# Designing a nanobody against a DUF1450 domain-containing protein

How does a binder cover greasy side chains while accommodating the charges beside them? This site on a DUF1450 domain-containing protein from Mycoplasmatota poses that problem, with isoleucines and valines lying among lysines and acidic residues across a helix, a strand and nearby loops.

Target sequence: MNEFKVCDICDAVNSESLIKRLKEIDVEAKIVVGCQGFCGIGATKPFVIVNGIPAIADTENEVIEKVKEMLNK

Starting nanobody: QVQLQESGGGLVQAGGSLRLSCAVSGSSGIIFYMGWYRQAPGKQREFVASIFSSGSTDYRDSVKGRFTISRDNAKNTVYLQMNSLKPEDTAVYYCNAIIYDEDDYGYAEDYWGQGTQVTVSS

Modelled complex:
Amino acid sequence: MNEFKVCDICDAVNSESLIKRLKEIDVEAKIVVGCQGFCGIGATKPFVIVNGIPAIADTENEVIEKVKEMLNK
Amino acid sequence: QVQLQESGGGLVQAGGSLRLSCAVSGSSGIIFYMGWYRQAPGKQREFVASIFSSGSTDYRDSVKGRFTISRDNAKNTVYLQMNSLKPEDTAVYYCNAIIYDEDDYGYAEDYWGQGTQVTVSS
């Protein structure tokens, strides 16, 4: 079972958009919402933590593509 | 222990209406996200509607204008009003919620209900 951690307080992260798109990738994945230890990065770049590993990029679309690659999808 | 309980499913004729409820127990936390999903036999579970704590809603295209998601924060319950039902809406409907739990140090976690059957006869 995959786990996605999504920040809901980082300026560069649109948590609502990310959650919708992550559920499209894996509807049954566990989603955890909260910010820990990434506030500096999340001020300027979107990201999601995929099974404990950060997927970080300049845009949300690139983050989603990284998530798919990390999950071999 | 957080639990989601769906209710309101049943058998209805095409063109009819049903109102689904998803009640959250075992937590006094805020529902950050509530989504309704459905699964017909032999198909993958698919998105139907969602609502965030912000009030932002989203719907699957095939249900827009027929289904309305809403919430009652006082009852910790989210509803799906389903109007103009069609046979293709027949499925088990699951609620999914991301809920701030009092034991999670400010984190919200994902939970699923057991599902409720909706059957629309032609």

Numbering runs sequentially along each chain and follows no antibody scheme. All structures and binding changes come from a model's predictions rather than from measurement. Each variant mutates the template, meaning the best nanobody so far.

1. Q: How does F52H/Y107W compare with the template? A: It is predicted to underperform by a wide margin. In the template, F52 in CDR2 lies against target E16, I19 and K20, while Y107 in CDR3 rests on target G34. The variant cannot be placed reliably. A more polar ring at 52 or a bulkier one at 107 could be responsible.

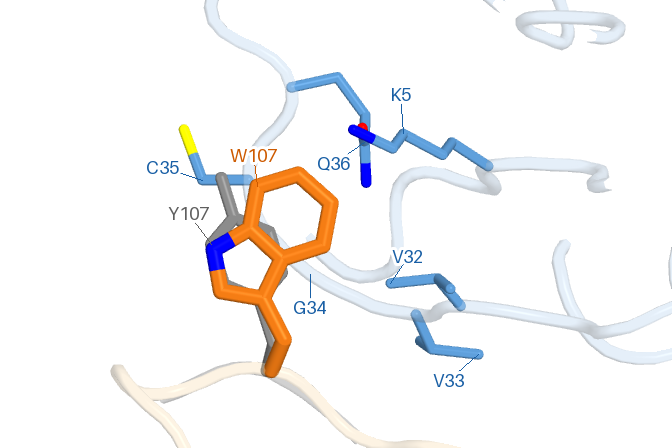
Y107W near target V32 to Q36, with the old side chain gray, the new one orange and target residues blue. Dashes in these pictures mark polar contacts in a single prediction; the text counts only contacts that most of the models share.

2. Q: Is F32S/Y33F an improvement or a regression? A: A large predicted regression. In CDR1, F32 covers target I19 and V33, and Y33 leans on target K23. With one ring and the other's hydroxyl gone, no convincing complex emerges. Lost hydrophobic cover is a plausible cause, but the two effects cannot be separated.

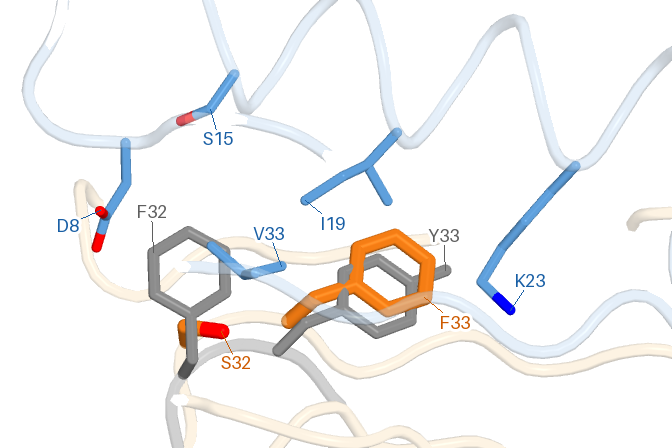
F32S/Y33F near target I19, K23 and V33.

3. Q: Does F52R weaken the interaction? A: Yes, the modelled interaction weakens greatly. The phenyl ring on the target helix gives way to a flexible cation, and the binding geometry becomes uncertain. Arginine probably suits neither the greasy target I19 nor the positive target K20.

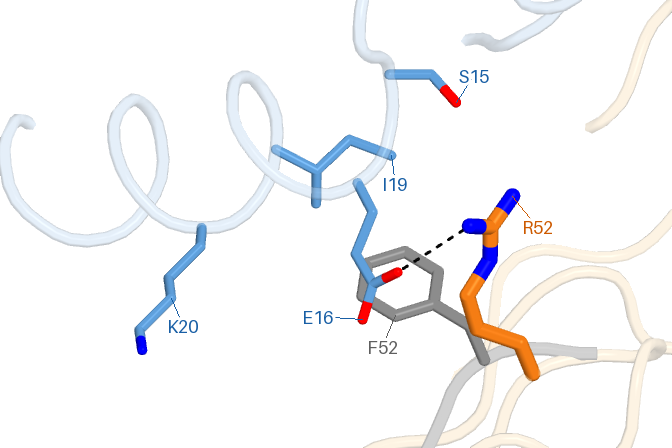
F52R near target S15, E16, I19 and K20.

4. Q: What does I98V/A108D do to the bound state? A: It is predicted to destabilise it severely. In CDR3, I98 nestles among target I19, I31 and V33, while A108 pairs backbone to backbone with target V33. The variant has no dependable placement. Valine may underfill this hydrophobic patch, or aspartate may bring charge too close to it.

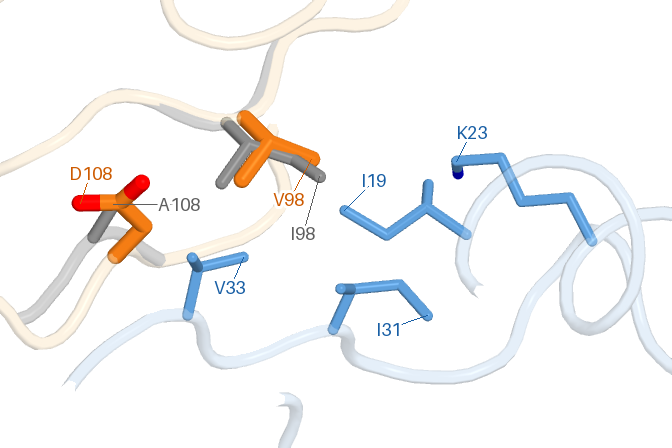
I98V/A108D near target I19, K23, I31 and V33.

5. Q: What is the binding consequence of D58G? A: Reduced binding is expected. D58 in CDR2 lies against target K20 and forms a salt bridge with it, whereas glycine keeps no lasting contact. Losing that charge pair likely explains the decline.

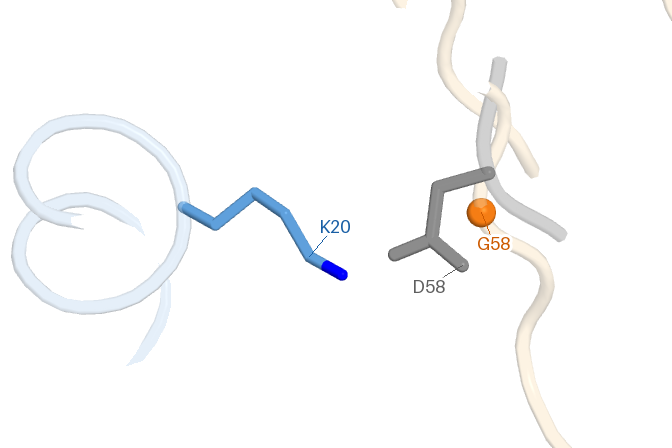
D58G beside target K20.

6. Q: How does Y33D bind relative to the template? A: Far more weakly, in the prediction. Aspartate might seem a natural partner for target K23, yet the model finds no clear arrangement for the complex. Tyrosine's broad ring against the lysine apparently offers something a short acid cannot.

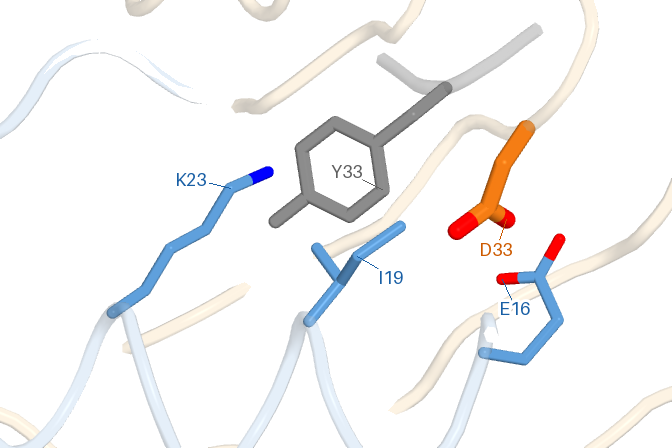
Y33D near target E16, I19 and K23.

7. Q: How does F52K/I98V measure up against the template? A: It is computed to fall far short. Both original side chains touch target I19, and their replacements leave the docking unresolved. Lysine may repeat arginine's mismatch near target K20, although the shorter valine could also contribute.

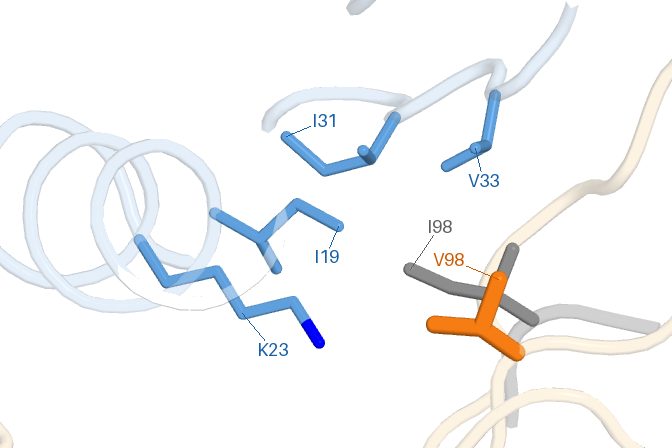
I98V near target I19, K23, I31 and V33.

8. Q: Is I98L/A108M a step forward or back? A: A long step back in predicted binding. Leucine shifts the branching beside target I19, I31 and V33, and methionine adds bulk where the backbones pair. No trustworthy complex results. Both are hydrophobic, which suggests that shape matters at one or both positions.

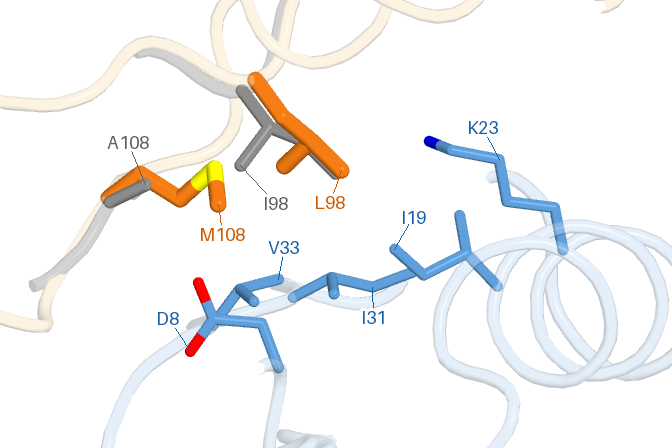
I98L/A108M near target I19, I31 and V33.

9. Q: Does Y107F/D110S weaken the interaction? A: No, predicted binding is essentially unaffected, and the template stays. F107 rests on target G34 as tyrosine does. S110 in CDR3 loses aspartate's salt bridge to target K23 and contact with target K30, but keeps the backbone pairing with target I31 and adds a hydrogen bond there. Binder E109 also gains a salt bridge to target K30, so gains may offset losses.

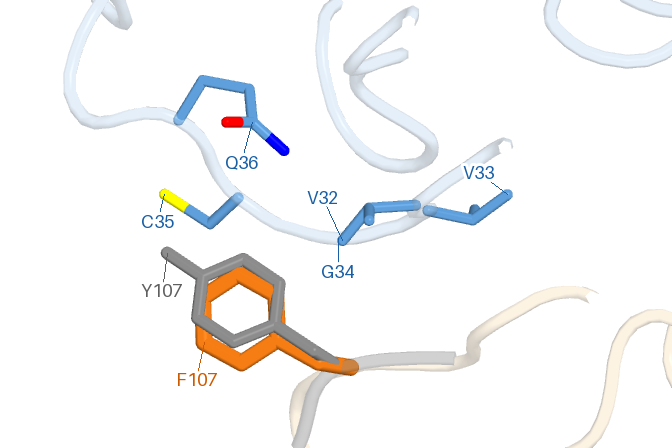
Y107F near target V32 to Q36.

10. Q: How does N96E/D110F affect the bound state? A: The modelled complex is greatly destabilised. In the template's CDR3, N96 hydrogen-bonds to target K23 and D110 pairs with the same lysine. The variant's position is uncertain. Altering both polar partners may be too disruptive, or phenylalanine may crowd the target strand.

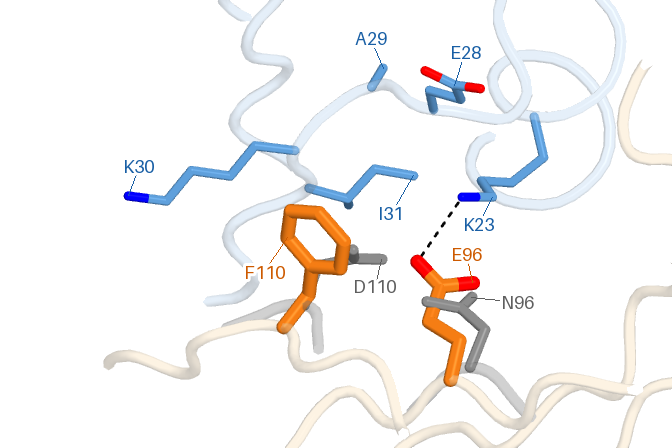
N96E/D110F near target K23, K30 and I31.

11. Q: What does F52Y mean for binding? A: Reduced predicted binding. Y52 touches target E16 and hydrogen-bonds to its backbone, but loses phenylalanine's contacts with target I19 and K20. The new bond seems a poor trade for that packing.

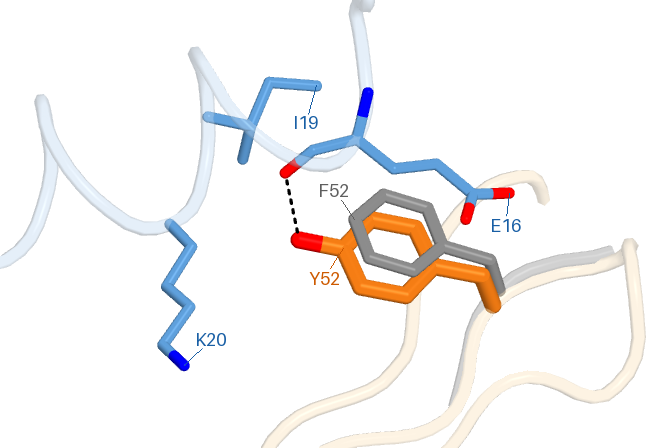
F52Y near target E16, I19 and K20.

12. Q: How tightly does Y33S bind compared with the template? A: It is expected to bind much more weakly. Serine removes the ring that meets target K23, and no reliable binding mode appears. Since a small neutral residue fares badly just as aspartate does, the missing ring is the likelier shared cause.

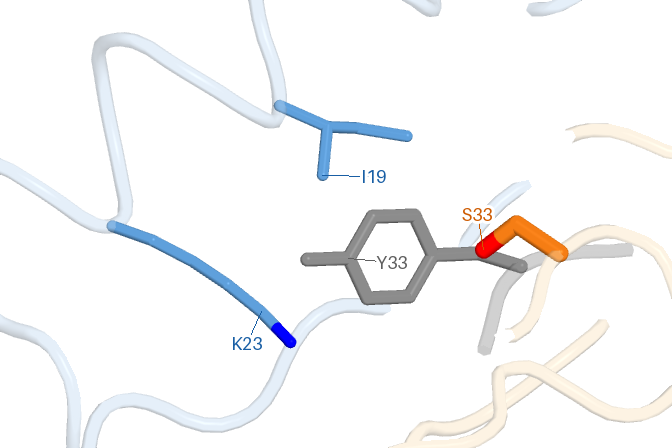
Y33S near target I19 and K23.

13. Q: How does S56T/D58G fare against the template? A: It underperforms in the model. In CDR2, S56 only grazes target E16, whereas T56 hydrogen-bonds to it. Glycine again forfeits the salt bridge to target K20, and the added bond apparently fails to compensate.

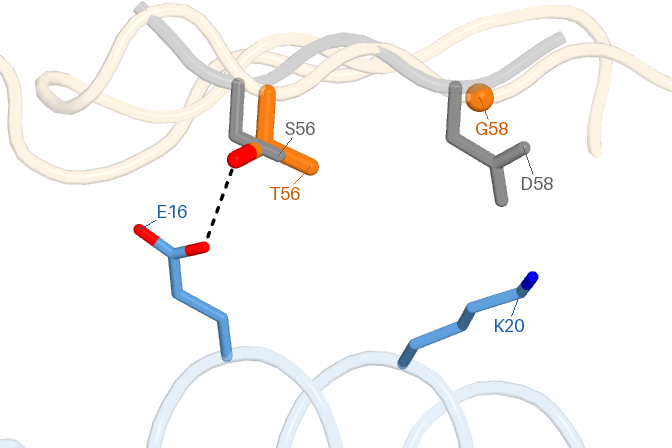
S56T/D58G near target E16 and K20.

14. Q: Is Y100R/Y107L an improvement or a regression? A: A predicted improvement, and it becomes the template. In CDR3, R100 turns a hydrogen bond with target D8 into a salt bridge. L107 keeps the contact with target G34 and also reaches target V32. Charge pairing, added hydrophobic contact or both could account for the gain.

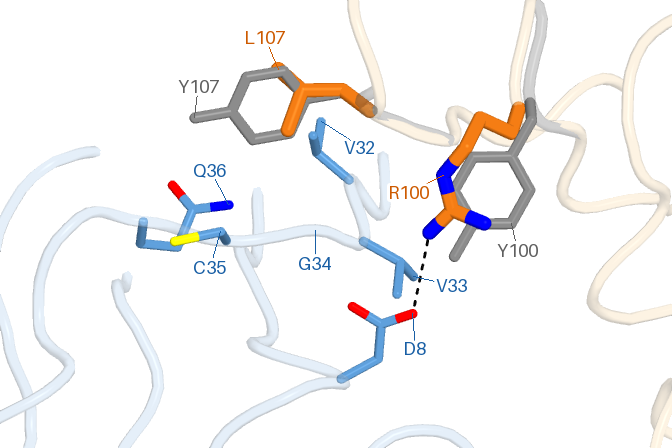
Y100R/Y107L near target D8, V32 and G34.

15. Q: Does E109H weaken the interaction? A: No, the computed interaction tightens, and the mutation is carried forward. E109 in CDR3 merely brushes target K30, I31 and V32, while histidine settles against target V32. Its ring probably makes a better neighbour for valine than a carboxylate does.

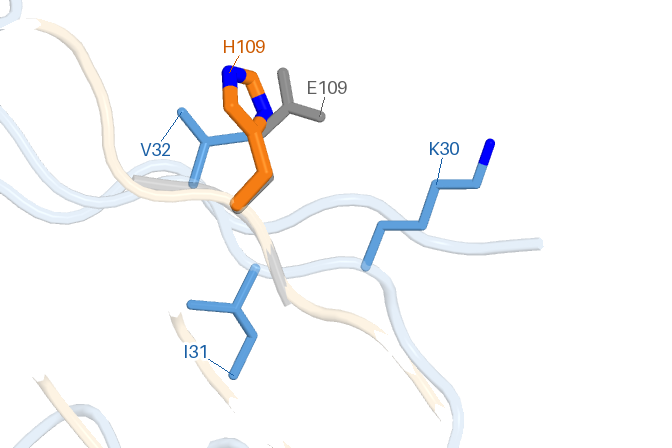
E109H near target K30, I31 and V32.

16. Q: What is the impact of F52L/I98D on the bound state? A: Strong destabilisation is predicted. Leucine replaces the ring on the target helix, aspartate replaces the isoleucine among target I19, I31 and V33, and no credible docking remains. Burying a charge there should be costly, though leucine may share the blame.

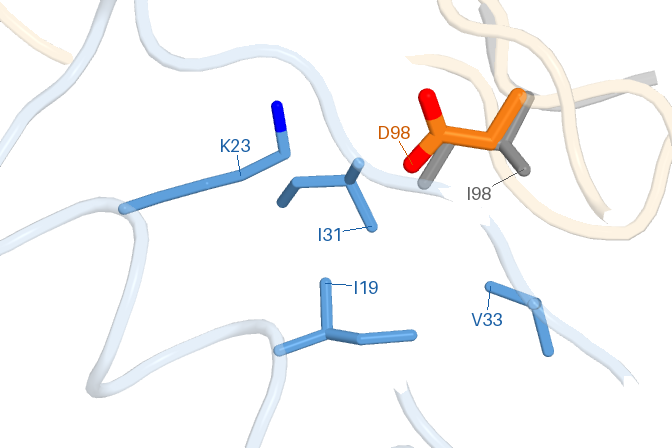
I98D, overlaid on the template's pose, near target I19, K23, I31 and V33.

17. Q: What follows for binding from F32W/M34V? A: Enhanced predicted binding, so both CDR1 mutations join the template. W32 retains the contacts with target I19 and V33 and extends to target S15. Position 34 makes no persistent target contact before or after. The larger ring is a plausible explanation, but an indirect effect of valine cannot be excluded.

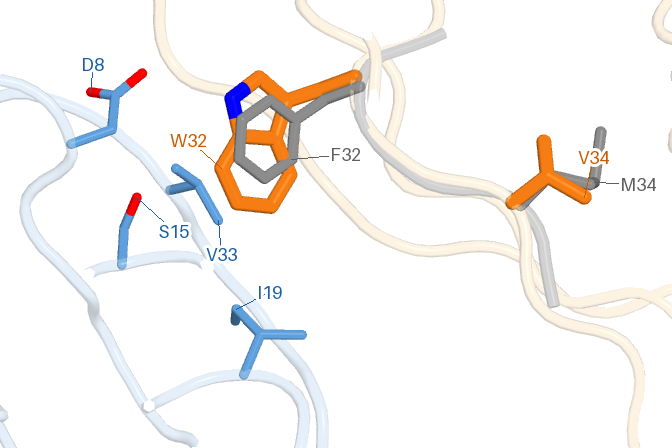
F32W/M34V near target S15, I19 and V33.

The best design carries F32W/M34V/Y100R/Y107L/E109H. It is predicted to bind far better than the starting nanobody, with a confidently modelled interface.

Final nanobody: QVQLQESGGGLVQAGGSLRLSCAVSGSSGIIWYVGWYRQAPGKQREFVASIFSSGSTDYRDSVKGRFTISRDNAKNTVYLQMNSLKPEDTAVYYCNAIIRDEDDYGLAHDYWGQGTQVTVSS

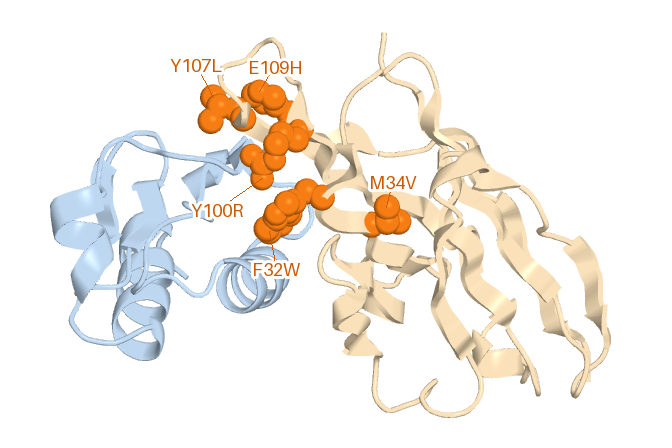
The final complex, with the target pale blue, the binder pale orange and side chains that differ from the start as orange spheres.

The predictions favor a hydrophobic core around target I19, built from a large aromatic at binder position 32, tyrosine at 33, phenylalanine at 52 and isoleucine at 98, although 98 is only ever mutated alongside another position. Along the target strand, they favor backbone pairing through binder 108 and 110, with L107 and H109 covering target V32. Framework Y37 and W112 meet target V27 but are untested.

Around that core, the favored design pairs binder D58 with target K20 and R100 with target D8, while S54 and N96 hydrogen-bond to target E16 and K23. The salt bridge from binder 110 appears dispensable and is absent from the final model. The predictions argue against small residues at 33, charged or more polar replacements at 52, and glycine at 58, and they suggest caution in reshaping 98 and 108.